Mutations in a minibinder designed against an AMP-binding enzyme C-terminal domain-containing protein from Physalacriaceae

Target sequence: MNTFDPDRAKLSEEVETIIYTHPGQYVREVVVAGVSAGTSRNRHEKLLRAWIVLSKAGEKAGDPAVVDALRRWTERNLVKSKWLHGGIEVVGEFPESSNGKTLRRVLVDDYERRVGVFLKGKL

Starting binder sequence: MESEEEEERKRRALRELARILRRVERAPSSEEFRRLARQLLRLLDEAFREIGISREELEGFFLILEVAIYRREDRGISIEIYKLYSRLKRQ

The predicted pose of the binder on its target:
Amino acid sequence: MNTFDPDRAKLSEEVETIIYTHPGQYVREVVVAGVSAGTSRNRHEKLLRAWIVLSKAGEKAGDPAVVDALRRWTERNLVKSKWLHGGIEVVGEFPESSNGKTLRRVLVDDYERRVGVFLKGKL
Amino acid sequence: MESEEEEERKRRALRELARILRRVERAPSSEEFRRLARQLLRLLDEAFREIGISREELEGFFLILEVAIYRREDRGISIEIYKLYSRLKRQ
Repeated sequence: MNTFDPDRAKLSEEVETIIYTHPGQYVREVVVAGVSAGTSRNRHEKLLRAWIVLSKAGEKAGDPAVVDALRRWTERNLVKSKWLHGGIEVVGEFPESSNGKTLRRVLVDDYERRVGVFLKGKL
Repeated sequence: MESEEEEERKRRALRELARILRRVERAPSSEEFRRLARQLLRLLDEAFREIGISREELEGFFLILEVAIYRREDRGISIEIYKLYSRLKRQ
């Protein structure tokens, strides 16, 4: 239950801050967290993935342009080990507890479920 | 009868998509990677628009392709995936 890791919390906050402060101000809310790799070859690898809720400026610019801009921005401002190799997802809202606290694990679990269902489907 | 042919057409499309995705993952060069990734994106669009394969069935291809593109640091193709993905989410 309590899996506190202060170094990972600091890493997520660092990357979130960089994303949030992009000069275009595209992001109203952001969560960065590690996910299991989304490839068939390397499912044990942890990759940083971001979830963002767009600001009005972000909505006007559109999802593809914002995601591309944020990827370029993070790669320009962070060392490679902190890049978002797990991708960037635009969401309408974050899952919240009854107290209004963002449920970061729900975002991670949802991504990993979607990848796992695909890989188990064995097309 | 025609429903059975539609089901088989969908299964063939999904098998072809999986085959191309594996080739994307194994591509020996950036140039071949980009060609195969663009082929996969075209086939994903076709599978959705013309063959009628659902967004849910196709989403996994996008999620895996996303990681493959980012791992190769190919910025041009990354915007192409999000343009298609954005269209699918509006459906």

All structures and outcomes below are computed predictions, and none has been tested by experiment.

1. S86W changed a serine in binder helix 4 that lay against target P64. Under this mutation, predicted binding was worse, and the starting design remained the parent. The tryptophan reached target D63 as well as P64, but binder E66 lost its hydrogen bond to the backbone of target I88. The larger ring may have shifted this parent's fit.

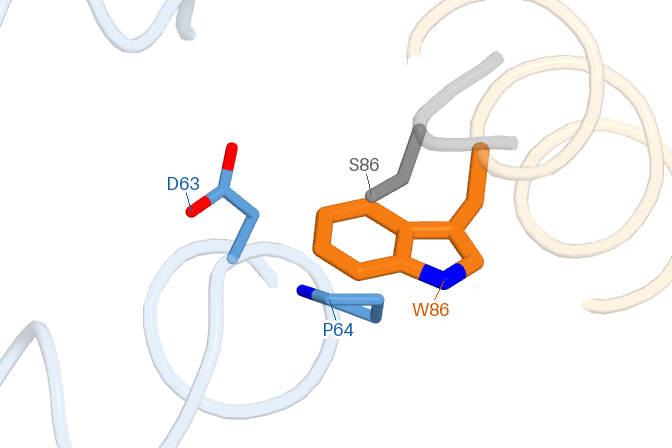
S86W near target D63 and P64, with the old side chain in gray, the new one in orange and target residues in blue. Each close-up shows one of several predicted models, with close polar atoms joined by dashes; the text goes by what most predictions agree on, which may be fewer bonds.

2. Y70F/R71Q altered the end of binder helix 3, where Y70 touched target R71, H85 and G87, and binder R71 formed a salt bridge with target E45. Next to the parent, the variant was predicted to bind better, and it became the new parent. F70 added target I88, Q71 rested against target H85, and the nearby binder backbone gained hydrogen bonds to target R71. The ring may have seated better without its hydroxyl, although neither mutation was isolated.

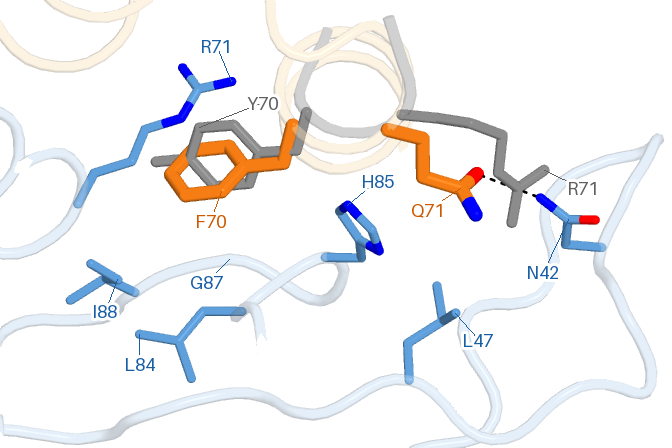
Y70F/R71Q with target L47, R71, H85, G87 and I88.

3. F61L/L63S/F70Y changed helix 3 residues that contacted target F118 (F61), target Y111, R114 and V115 (L63), and target R71, H85, G87 and I88 (F70). The variant was predicted to bind much more loosely and was discarded. It could not be placed reliably on the target. Added hydroxyls at formerly nonpolar contacts were a possible cause.

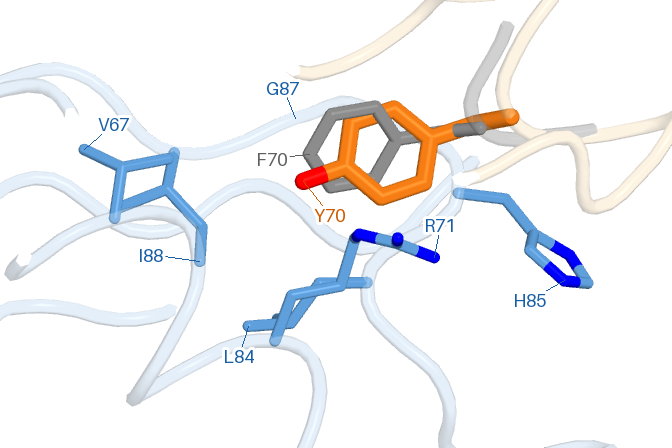
F70Y with target R71, H85, G87 and I88.

4. E59K/F70K/R75E replaced the F70 ring and reversed the charges of binder E59 and R75, which formed salt bridges with target R114 and E75, respectively. Predicted affinity decreased sharply, and the parent was kept. No dependable binding mode emerged. The reversals probably turned attraction into repulsion, and lysine would be costly to bury in the ring's place.

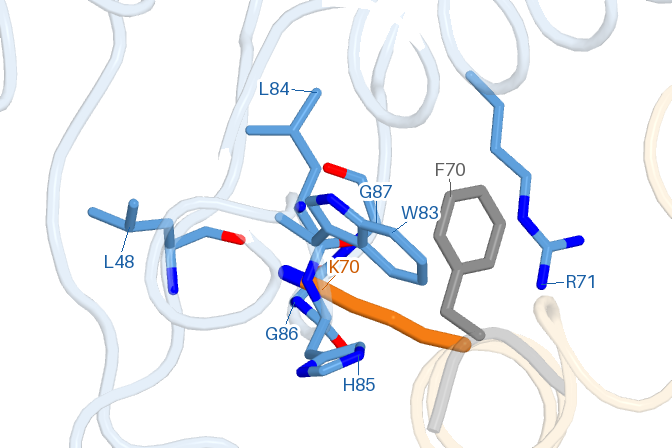
F70K laid onto the parent's pose, with target R71, H85 and G87.

5. E25L/E66A removed glutamates from helices 1 and 3. Binder E25 only grazed target T39, whereas E66 formed a salt bridge with target R49, lay against G87 and hydrogen-bonded to the I88 backbone. The mutations made predicted binding far worse and were dropped. The modelled complex was too uncertain to interpret, but alanine could not have supplied the polar bonds of E66.

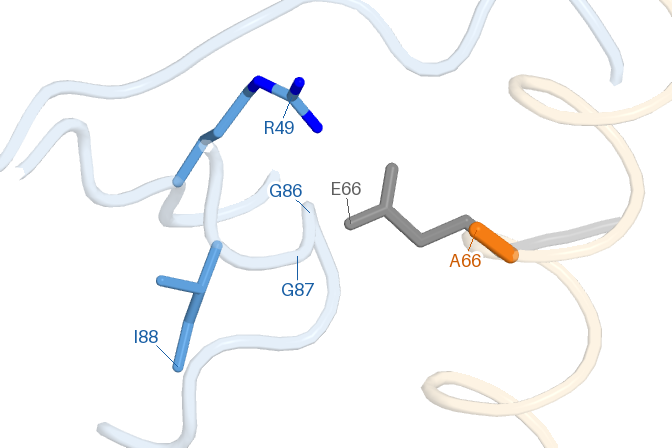
E66A with target R49, G87 and I88.

6. R75H/S86W changed helix 4. Binder R75 paired with target E75 but lay against the like-charged target R72, and S86 only brushed target D63 and P64. Under these mutations, predicted binding was better, and both were carried forward. H75 hydrogen-bonded to target R72 and E75, while W86 covered D63 and P64. Histidine probably relieved repulsion while preserving a polar link. Since S86W alone had hurt in round 1, it was either helpful only in this context or simply tolerated.

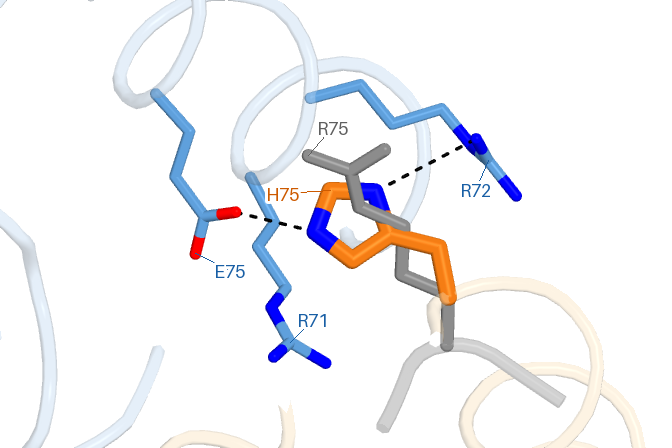
R75H with target R71, R72 and E75.

7. F61L shortened the helix 3 side chain that rested on target F118. Next to the parent, the variant was predicted to bind about equally well, and it was not adopted. Leucine maintained the F118 contact, suggesting that an aromatic ring was unnecessary here and that the other mutations mattered more in round 3.

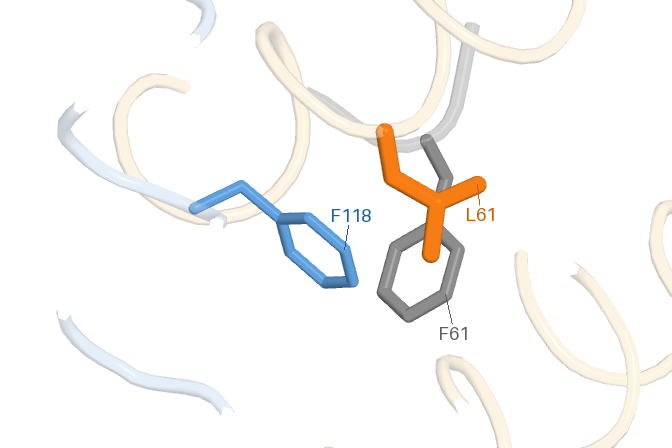
F61L beside target F118.

8. E66Q/I79T neutralized the binder's partner for target R49 and replaced a helix 4 isoleucine that touched target D68. The variant was predicted to bind more loosely and was set aside. Q66 kept the hydrogen bond to the target I88 backbone but offered R49 only a hydrogen bond, and T79 hardly reached D68. Lost charge pairing, lost packing or both could have been responsible.

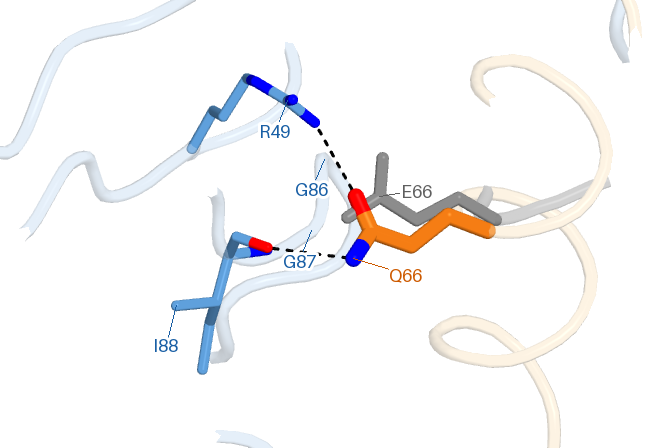
E66Q with target R49, G87 and I88.

9. D45A replaced an aspartate in binder helix 2 that had no consistent contact with the target. Predicted affinity increased, and the variant became the parent. A45 made no lasting contact either, so the interface did not explain the gain. Alanine favors helices more than aspartate does and may have steadied the binder's fold.

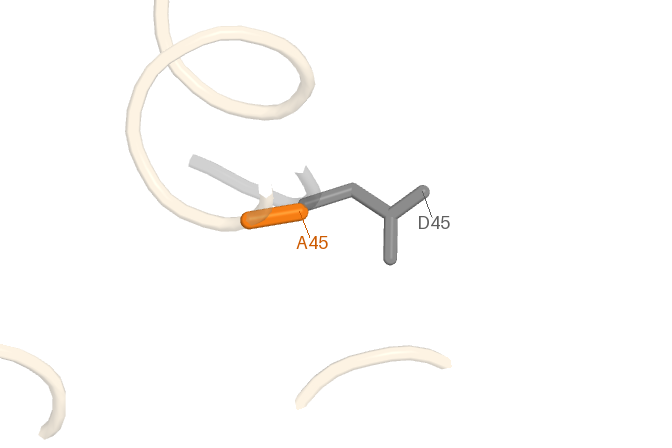
D45A, with no target residue close enough to be drawn.

10. I79R put a charge in helix 4 where isoleucine had lain against target P64 and D68. The mutation made predicted binding worse and was rejected. Arginine formed a salt bridge with D68, but lost P64 and approached the positive target R72. The new ion pair apparently did not repay those costs.

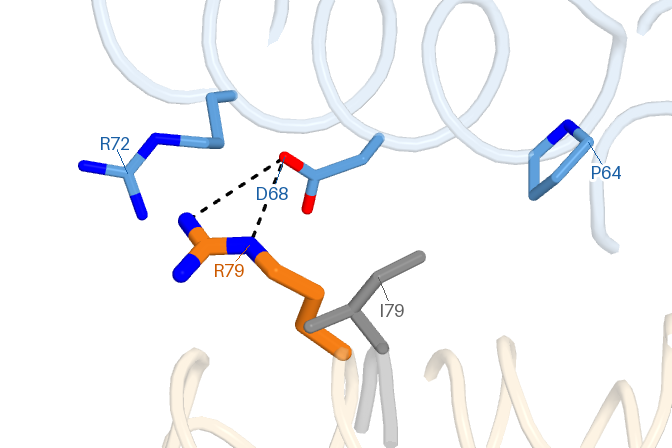
I79R with target P64, D68 and R72.

11. E57D/F61W/F70L changed helix 3. In this parent, binder E57 and F61 had no persistent target contacts, while F70 touched target V67, R71, H85, G87 and I88. Under these mutations, predicted binding was far worse, and the parent stood. D57 paired with target K122 and W61 met F118, but L70 retained only R71 and H85, and binder E66 lost its bond to the target I88 backbone. Leucine probably underfilled the ring's site.

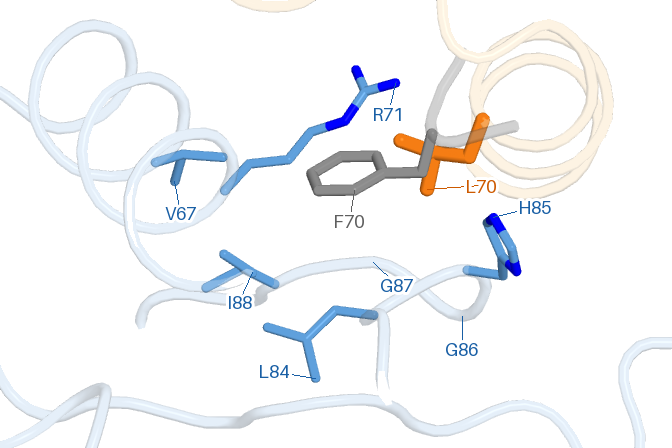
F70L with target V67, R71, H85, G87 and I88.

12. E66Q/F70Q/Y82R replaced the binder's partner for target R49, the F70 ring, and a helix 4 tyrosine lying on target P64 and V67. Next to the parent, the variant was predicted to bind far worse and was discarded. Its position on the target was unresolved. Exchanging both rings for polar side chains probably removed essential packing, on top of the lost charge.

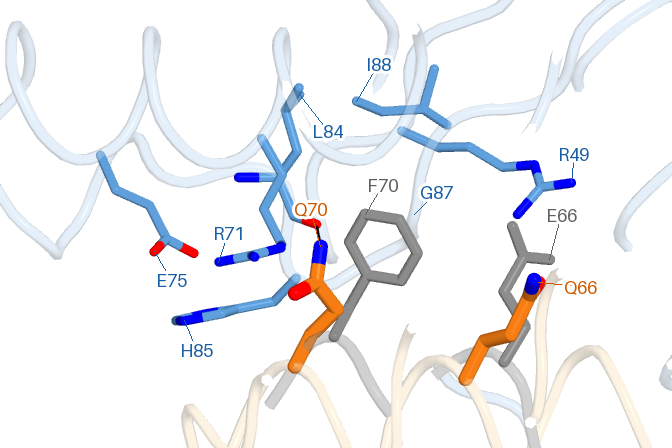
E66Q/F70Q with target R49, R71, H85, G87 and I88.

13. E25L/F61K changed binder E25, which now touched target T39 and hydrogen-bonded to S40, and F61, which still lacked a stable contact. The variant was predicted to bind much more loosely and was dropped. L25 only skimmed target T39 and L123, and K61 lay against F118. The lost hydrogen bond or a charge beside that nonpolar ring could have contributed.

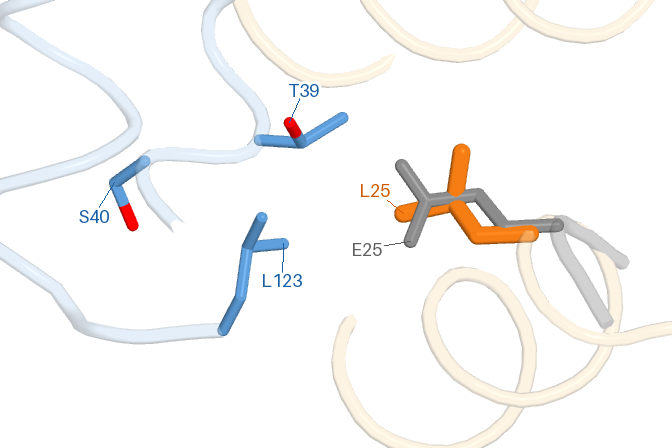
E25L with target T39, S40 and L123.

14. L14F/L63A/Q71M spanned helices 1 and 3. Binder L14 had no regular target contact, L63 touched target Y111, R114 and V115, and Q71 touched target H85. Predicted affinity increased, and all three mutations were carried forward. F14 reached target F118, G121 and K122, and M71 added target L47. A63 stayed against Y111 and R114 and gained a backbone hydrogen bond to Y111, although binder E59 lost its salt bridge to R114. Broader nonpolar coverage and a closer helix approach were plausible causes, but no mutation was tested alone.

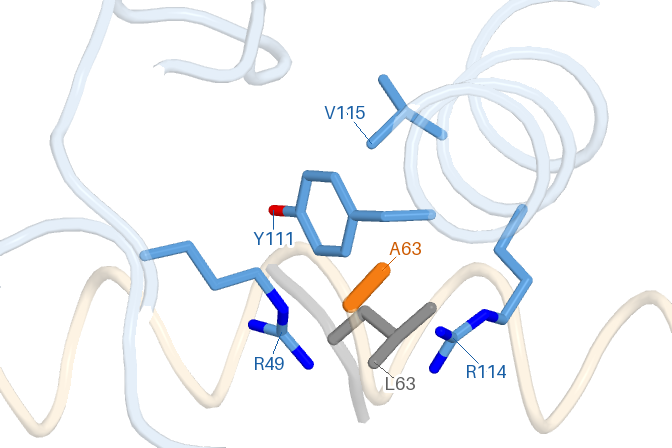
L63A with target Y111, R114 and V115.

15. E73Y replaced a glutamate in the loop between binder helices 3 and 4 that formed a salt bridge with target K80. The mutation made predicted binding worse and was not kept. Tyrosine hydrogen-bonded to K80 and lay against target W83, which apparently did not compensate for the lost charge pair.

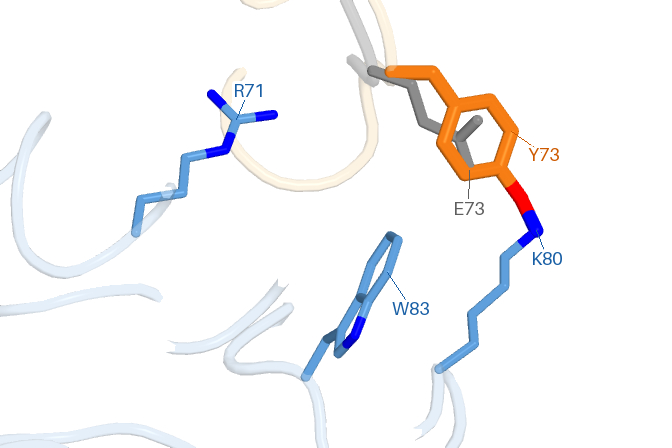
E73Y with target R71, K80 and W83.

16. R15K/E59D/E66L changed binder R15, which glanced off target K122 and L123, E59, which rested on target R114, and E66, still bonded to target R49 and I88. Under these mutations, predicted binding was far worse, and the parent was retained. K15 touched L123, but D59 scarcely reached R114, and L66 made only faint contact with R49 and I88. Losing the polar bonds of E66 was the likeliest cause.

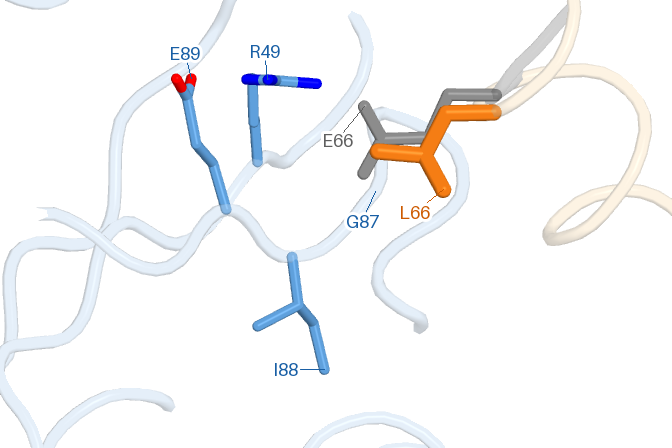
E66L with target R49, G87 and I88.

17. H75Y enlarged a helix 4 residue that touched target R71 and R72 and hydrogen-bonded to target E75. Next to the parent, the variant was predicted to bind worse and was set aside. Tyrosine preserved those contacts, but others disappeared, including binder I79 against target P64. The longer ring may have nudged the binder out of position.

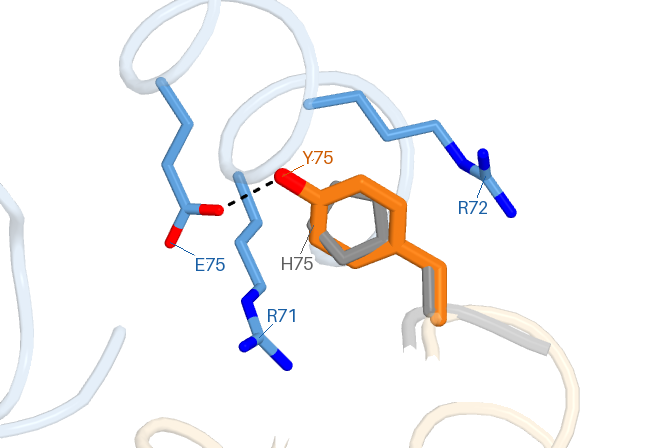
H75Y with target R71, R72 and E75.

18. A18P/E66V changed a helix 1 alanine touching target F118 and K122, together with the glutamate paired with target R49. The variant was predicted to bind much more loosely and was rejected. P18 touched target L123 instead, and V66 had only marginal contact with target G87. Proline probably distorted the helix, while valine could form no salt bridge.

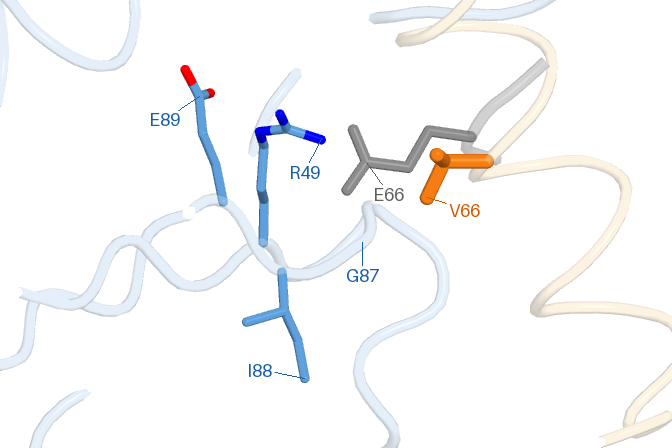
E66V with target R49, G87 and I88.

19. V67W enlarged a binder helix 3 valine that sat against target L47 and G86. Predicted affinity decreased sharply, and the mutation was dropped. Tryptophan touched target G38 and L47, while binder F14 and A18 lost contact with target G121 and K122, respectively. The ring was probably too bulky and displaced the binder.

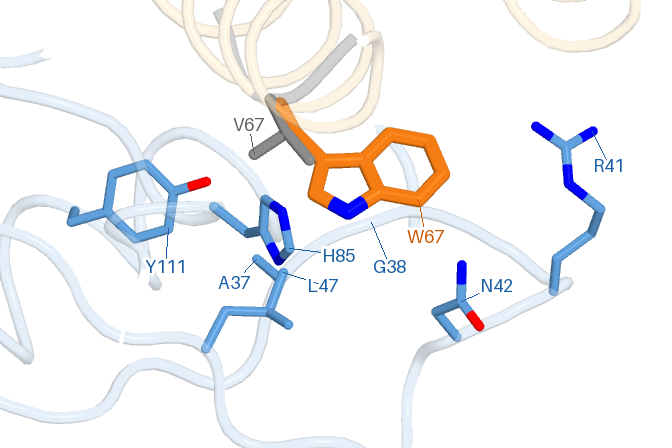
V67W with target G38, L47 and H85.

The best design came from round 14 and carried L14F/D45A/L63A/Y70F/R71M/R75H/S86W. It had a confidently modelled interface and was predicted to bind far better than the starting design.

Final binder sequence: MESEEEEERKRRAFRELARILRRVERAPSSEEFRRLARQLLRLLAEAFREIGISREELEGFFAILEVAIFMREDHGISIEIYKLYWRLKRQ

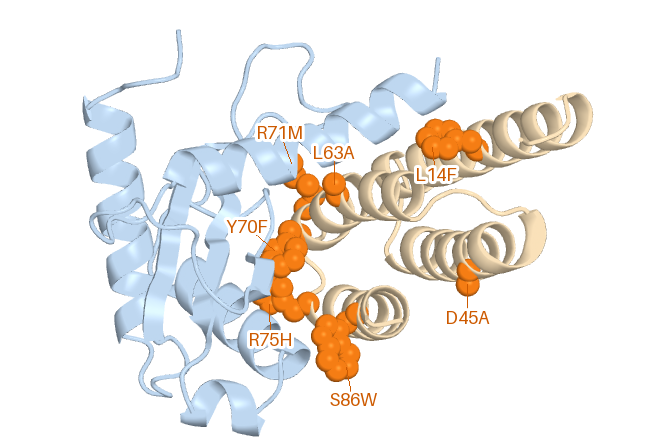
The final complex, with the target in pale blue, the binder in pale orange and side chains that differ from the start as orange spheres.

The predictions favored an interface centered on binder helix 3, with glutamate at 66 for target R49 and the I88 backbone, and phenylalanine at 70 among target V67, R71, H85, G87 and I88. Every variant that replaced either residue fared worse, though always alongside other mutations. Binder position 67 suited a compact nonpolar residue near target L47. The best design also had alanine at 63 against target Y111 and R114, methionine at 71 against L47 and H85, and nonpolar F14, A18, L21, F61 and I64 around target F118.

Beyond helix 3, the predictions favored glutamate at binder position 73 for target K80, histidine at 75 near target R72 and E75, and I79 and Y82 around target P64, where W86 depended on context. Alanine at 45 helped away from the interface. They disfavored bulk at binder position 67, tyrosine at 73 or 75, arginine at 79 and, less certainly, charge reversals at 59 and 75, lysine at 61, leucine at 25 and proline in helix 1.